# Fitting a helical minibinder to an IPExxxVDY family protein

The target is an IPExxxVDY family protein from Bacteroidota, possibly just one domain of it. All structures and binding changes here are computed, and none is confirmed by measurement.

Target: MAKTVLRLDDSDKFDFILIGIVCFHNDYRICREINISLDIKMVRMNDFDVFNNKRMETQGFAFFQYLSKEFDEFCLVANKNPKGILIPEQKQMDYFLMIRQGQHQYDSDELVHQLKNTNTVLGAYKLDVTQLKSKENLVF

Starting design: DKAEKILEAFKILKEVREAGKAVTEEEVKKLYELFGGNPEKFMKVGRSLGKDDRKLFKRIFYRVIRFIKEIFEDQ

Here is the predicted structure of the unmutated complex.
Amino acid sequence: MAKTVLRLDDSDKFDFILIGIVCFHNDYRICREINISLDIKMVRMNDFDVFNNKRMETQGFAFFQYLSKEFDEFCLVANKNPKGILIPEQKQMDYFLMIRQGQHQYDSDELVHQLKNTNTVLGAYKLDVTQLKSKENLVF
Amino acid sequence: DKAEKILEAFKILKEVREAGKAVTEEEVKKLYELFGGNPEKFMKVGRSLGKDDRKLFKRIFYRVIRFIKEIFEDQ
């Protein structure tokens, strides 16, 4: 029997799909190619800002977002800028694609397959966000 | 007008979450009607909040969205 009540707790903090992307092209190019491949419409947003305690400054990483009519959210974030790395334990990744599922169910293995066949993408890897020390930097 | 109702719902849901209370199926359906297929309104309200509140707002309302999906699949 399906549950008839909703309980709100903290178990869903990292309930999204995370895919690391290796790509030597700029953010607008990879964003466009992913949009074509997945048939979505991510657009550039204000940078995603993270405060760096060692440098005492905010670091902005390129950030793109699409929200479908079914509330599925797609975010593309650059892992690198001239001053730092968003997720240092994954420094080989150039970008991350995050999918927060709304009304549709996405198969992460199918998404990785589509991304591997996307122009400009050299590699795509499903990641377990809970294993990342810097995972708080991936909550948009 | 609907933005104010969404924000009031968020305030109430924060209290419900902190109290460990359940939200009934009928209450969830009423909540969903506030943003009824309007993701742009939902995200606009979220952007009007501070960073921490926006994150909590999105988590709470995505639980509502996912619960509605579960209800329809069980119908």

The 75-residue binder has four helices. Its first helix and following loop lie along the target's N-terminal stretch, around Leu6 and Leu8. Helix 3 meets target Leu67 and Phe71, while helix 4 reaches across both regions and the target loop around Gly102. Each mutant is built on the current lead, the best design so far, and compared with it. Mutations are always in the binder.

## The Phe71 patch and the first loop

Is isoleucine 65 to phenylalanine better, worse or a tie? Ile65, on helix 4, rests against target Phe71 and Gly102.

Prediction: Worse. The ring touches target Gln103 instead, and binder Phe42 also loses Phe71. The space probably suits a more compact side chain.

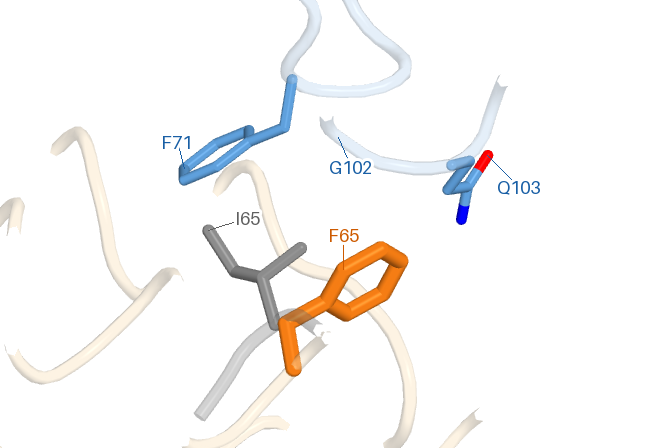
Isoleucine 65 to phenylalanine beside target Phe71, Gly102 and Gln103, with the old side chain gray, the new one orange and target residues blue. These views use one predicted model apiece and draw its polar contacts as dashes; only those that persist from model to model count as bonds in the text.

How would the binder fare with alanine 22 to valine? This loop residue touches target Val5 and Arg7.

Prediction: Likely better, making this the current lead. Valine contacts only Val5 in this model, while binder Arg63 gains a salt bridge to target Asp9. Its branched side chain may favor an extended loop alongside the target.

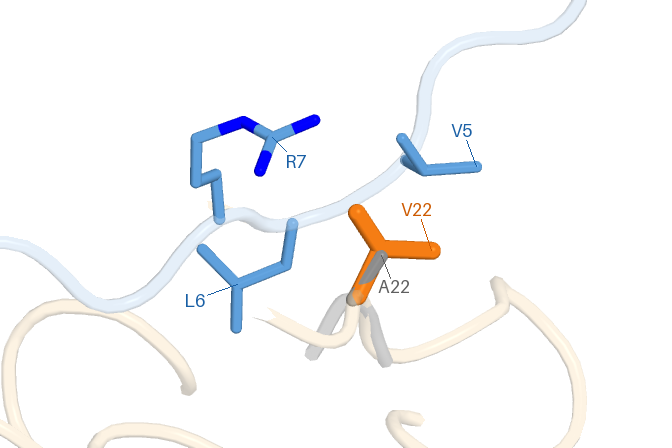
Alanine 22 to valine, with target Val5, Leu6 and Arg7.

Is binding better after phenylalanine 42 to tryptophan? Phe42, on helix 3, leans on target Phe71.

Prediction: No, it's worse. Tryptophan finds no stable contact with the target, and binder Phe35 loses Phe71 too. The larger ring seems to upset this hydrophobic cluster.

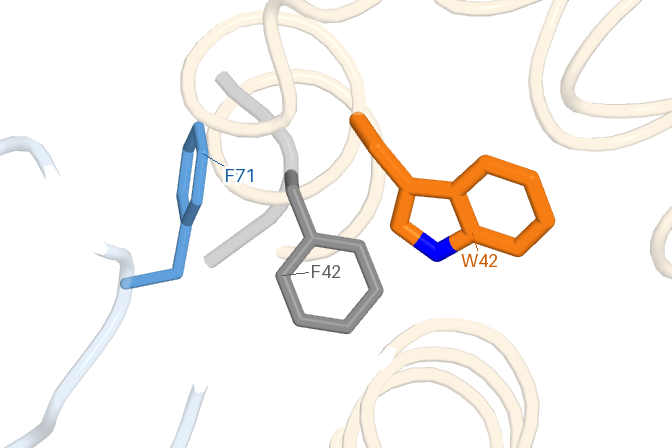
Phenylalanine 42 to tryptophan, with target Phe71.

## The Leu8 and Leu67 surfaces

If only improvements count, does arginine 17 to tryptophan with isoleucine 60 to valine qualify? Arg17 (helix 1) and Ile60 (helix 4) both touch target Leu8, and Arg17 pairs with target Asp10.

Prediction: It doesn't; binding falls sharply. Tryptophan touches Leu8 and Asp9 but cannot form the salt bridge, and the shorter valine loses Leu8. Either loss could be responsible.

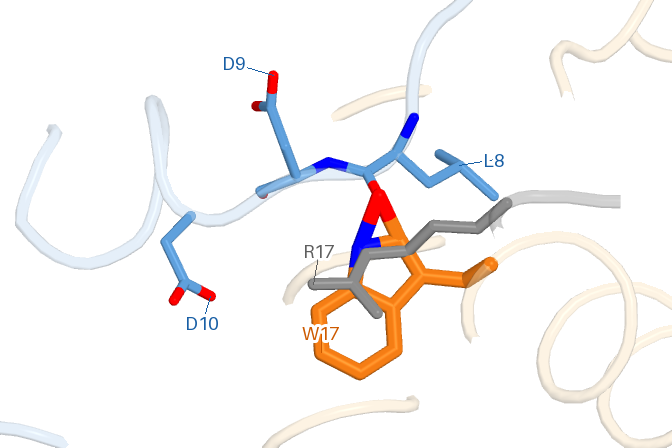
Arginine 17 to tryptophan, with target Leu8, Asp9 and Asp10.

Better, worse or tie for phenylalanine 35 to leucine plus proline 39 to valine? Phe35 (helix 2) touches target Phe71, and Pro39 (helix 3) covers target Leu67, Lys69 and Phe71.

Prediction: A tie, so the lead stays. Both replacements keep those contacts, and valine adds target Ser68. The patch stays hydrophobic, though the two effects could be offsetting each other.

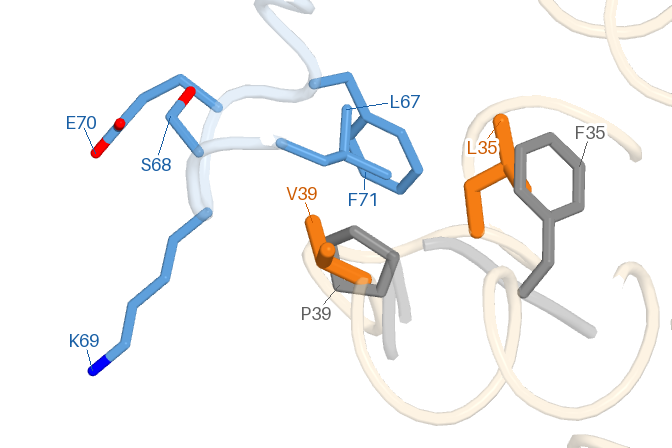
Phenylalanine 35 to leucine and proline 39 to valine, with target Leu67, Ser68, Lys69 and Phe71.

## Along the target's N-terminal stretch

What would valine 64 to asparagine do? Val64, on helix 4, only grazes target Leu6.

Prediction: It likely weakens binding. Asparagine also grazes Leu6, but binder Leu13 and Arg17 lose target Leu8, and the Asp10 salt bridge goes. A polar residue here may disturb the packing that positions helix 1.

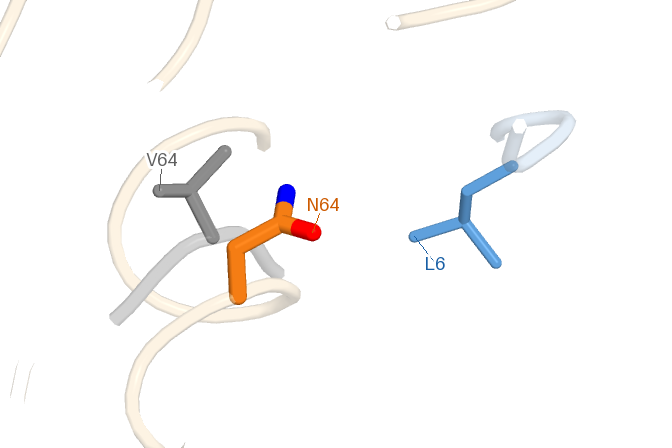
Valine 64 to asparagine, with target Leu6.

Does binding improve with phenylalanine 67 to lysine? This helix 4 ring lies on target Thr4, Val5 and Leu6.

Prediction: Yes, and the mutant becomes the current lead. Lysine keeps Thr4 and Leu6, while binder Arg66 switches its hydrogen bonds to the backbone of target Asp15 and Gln101. Lysine may suit this partly polar site by packing with its carbon chain and leaving its charge exposed.

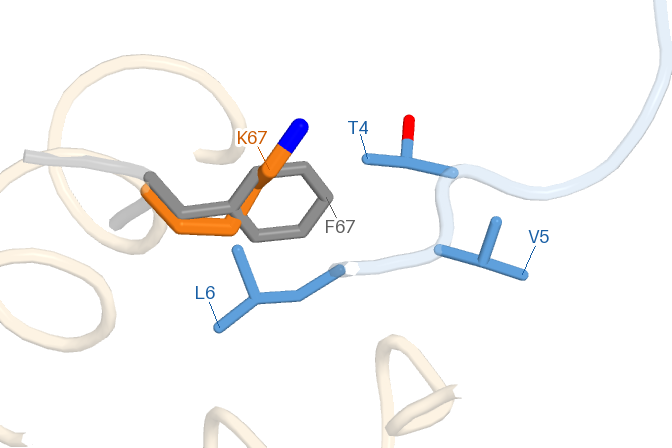
Phenylalanine 67 to lysine, with target Thr4, Val5 and Leu6.

Does valine 23 to leucine earn a place? This loop residue pairs backbone to backbone with target Leu6 and touches target Leu8.

Prediction: It doesn't; binding drops. Leucine keeps both contacts, packs against Leu6 and adds a backbone bond to target Val5, so its contacts don't explain the decline. Valine's preference for extended backbones may matter more.

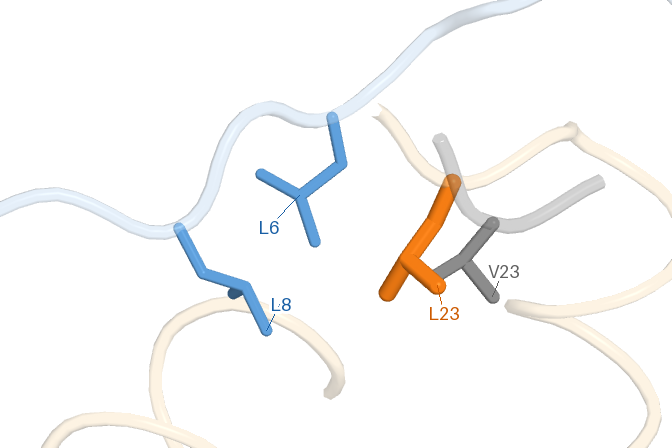
Valine 23 to leucine, with target Leu6 and Leu8.

## Between Phe71 and Arg100

Where does isoleucine 65 to leucine land: better, worse or level? Ile65 still sits against target Phe71 and Gly102.

Prediction: Worse. Leucine retains only Phe71, and binder Lys69 loses target Gln103. With size unchanged, the position of the branch probably matters.

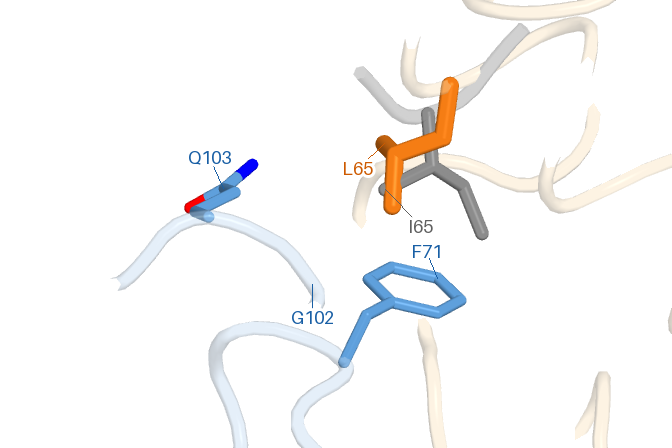
Isoleucine 65 to leucine, with target Phe71, Gly102 and Gln103.

How would glycine 36 to serine compare? Gly36, in the loop after helix 2, just brushes target Phe71.

Prediction: Likely worse. Serine adds no real contact, and binder Tyr32 loses Phe71. The turn may need a backbone shape that glycine adopts more easily.

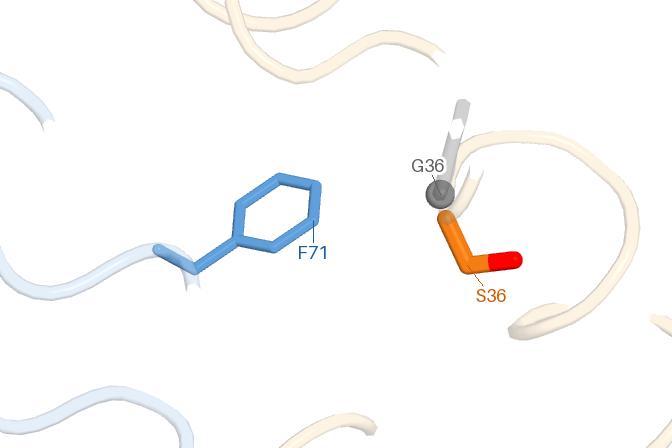
Glycine 36 to serine, with target Phe71.

Is binding better after lysine 58 to phenylalanine and arginine 63 to lysine, both on helix 4? Lys58 pairs with target Glu73 and bonds to the Phe140 backbone, but sits near the positive Arg100. Arg63 contacts target Leu6, the Arg7 backbone and Asp9.

Prediction: Better, yes, and both carry forward. Phe58 packs against Arg100, Lys63 lies on Leu6 and Leu8, and binder Arg47 takes over the Glu73 salt bridge, though it too is near Arg100. Replacing a repelling charge with a ring plausibly helps, but neither mutation is tested alone.

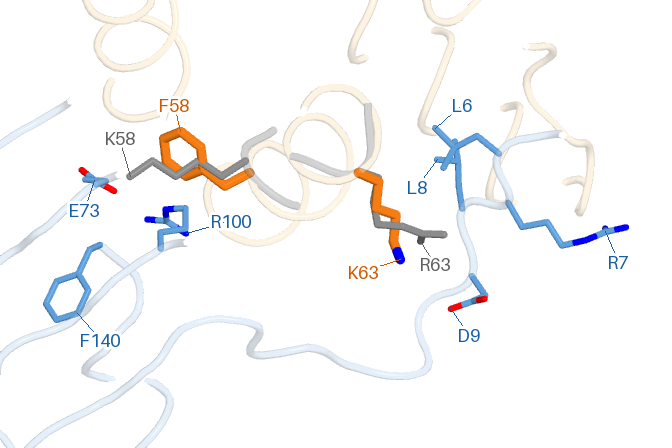
Lysine 58 to phenylalanine and arginine 63 to lysine, with target Leu6, Leu8, Glu73 and Arg100.

Does methionine 43 to glutamine count as an improvement? Met43, on helix 3, touches target Leu67 and Glu73.

Prediction: No; binding is flat and the lead stays. Glutamine keeps Leu67 and hydrogen-bonds to Glu73, perhaps making up for lost hydrophobic packing.

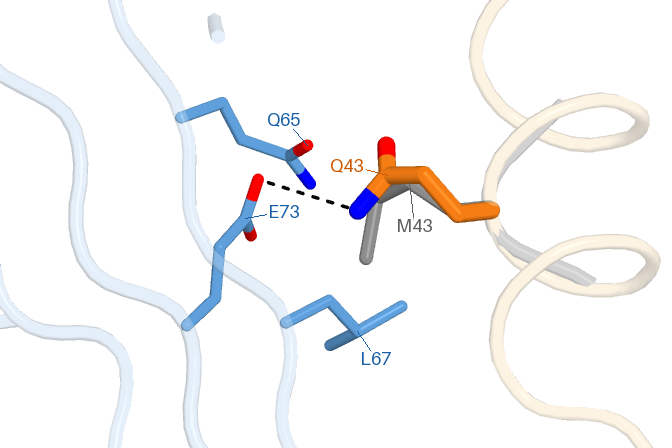
Methionine 43 to glutamine, with target Gln65, Leu67 and Glu73.

On this lead, is isoleucine 65 to leucine better, worse or a tie? Ile65 now touches target Phe71, Gly102 and Gln103.

Prediction: Much worse. Leucine holds only Gly102, and binder Tyr32 and Phe35 both lose Phe71. Isoleucine's shape again appears to support the surrounding cluster.

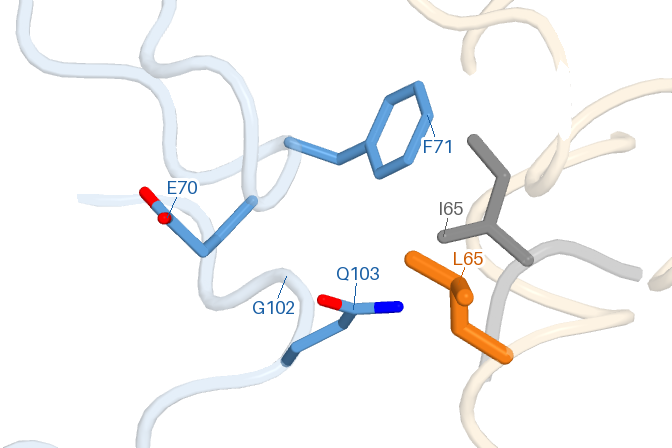
Isoleucine 65 to leucine, with target Phe71, Gly102 and Gln103.

How would proline 39 to valine fare by itself? Pro39 still covers target Leu67, Lys69 and Phe71.

Prediction: Likely far worse. Valine keeps the same partners, so the contacts offer no explanation. The earlier tie included Leu35 and used a different lead, suggesting that valine's effect depends on its surroundings.

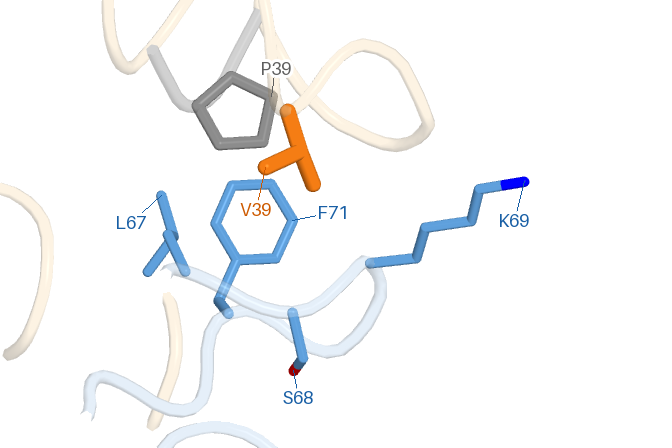
Proline 39 to valine, with target Leu67, Lys69 and Phe71.

## Leu8 and the target's C-terminal end

Is binding better after valine 16 to lysine? Val16, on helix 1, rests on target Leu8.

Prediction: Not better; about unchanged, so the lead stays. Lysine only skims Leu8 and binder Ile60 loses it, but binder Glu25 gains a backbone pairing with target Thr4. These changes may balance out.

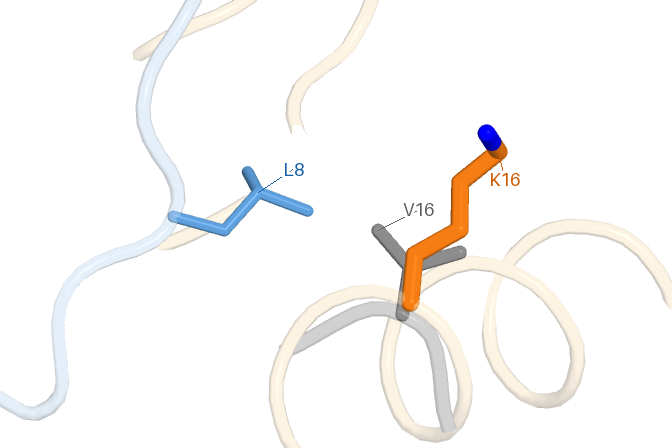
Valine 16 to lysine, with target Leu8.

Does valine 23 to leucine with lysine 51 to glutamine make the cut? Val23 holds target Leu6 and Leu8. Lys51, on helix 4, bonds to the backbone of target Glu136 and touches target Val139.

Prediction: It doesn't; binding drops steeply. Leucine keeps its partners, but glutamine moves to target Phe48 and Asp49. The whole binder shifts, and its Tyr32 and Phe35 lose target Phe71. Leu23 was unfavorable alone on an earlier lead, so the glutamine's share is unclear.

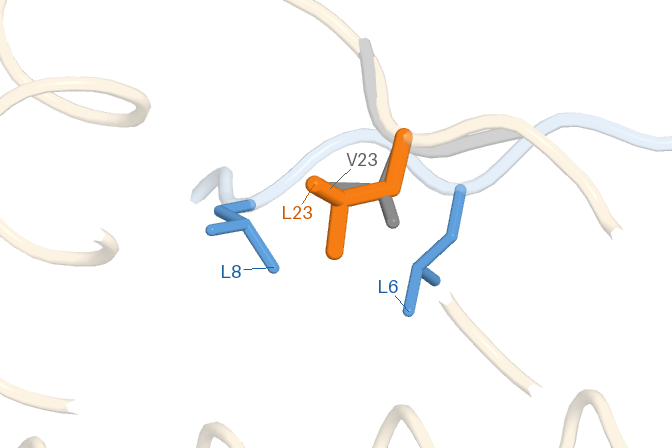
Valine 23 to leucine, with target Leu6 and Leu8 and the old binder laid onto the new pose.

## What this target wants

The best design carries alanine 22 to valine, lysine 58 to phenylalanine, arginine 63 to lysine and phenylalanine 67 to lysine. It is predicted to bind far better than the start, with a confidently modelled interface.

Final design: DKAEKILEAFKILKEVREAGKVVTEEEVKKLYELFGGNPEKFMKVGRSLGKDDRKLFFRIFYKVIRKIKEIFEDQ

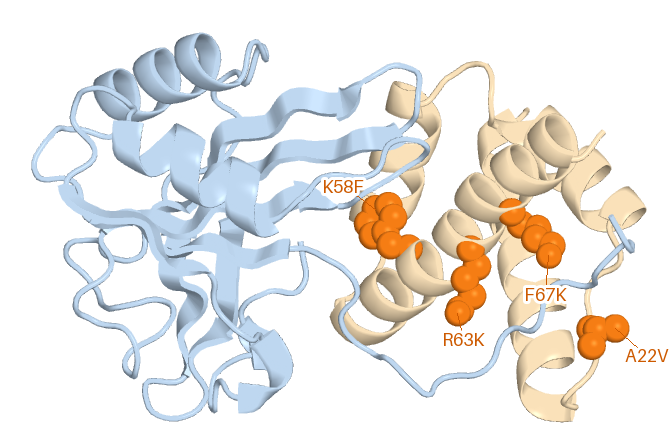
The final complex, with the target pale blue, the binder pale orange and side chains that differ from the start as orange spheres.

Along the target's N-terminal stretch, the predictions favor valines at binder positions 22 and 23, lysine over phenylalanine at 67, and a hydrophobic residue at 64. The best design also covers target Leu8 with Arg17 and Ile60, the arginine pairing with target Asp10.

Around target Phe71, they favor a closely fitted cluster of binder Tyr32, Phe35, Pro39, Phe42, Tyr62 and Ile65, with glycine in the turn at 36. Phe58 against target Arg100 and Lys63 against target Leu6 and Leu8 are favored as a pair. Binder positions 16 and 43 tolerate the polar replacements tried.

The predictions argue against a larger ring at binder position 42, leucine or phenylalanine at 65, leucine at 23, and valine alone at 39. At these positions, shape appears to matter more than simply being hydrophobic.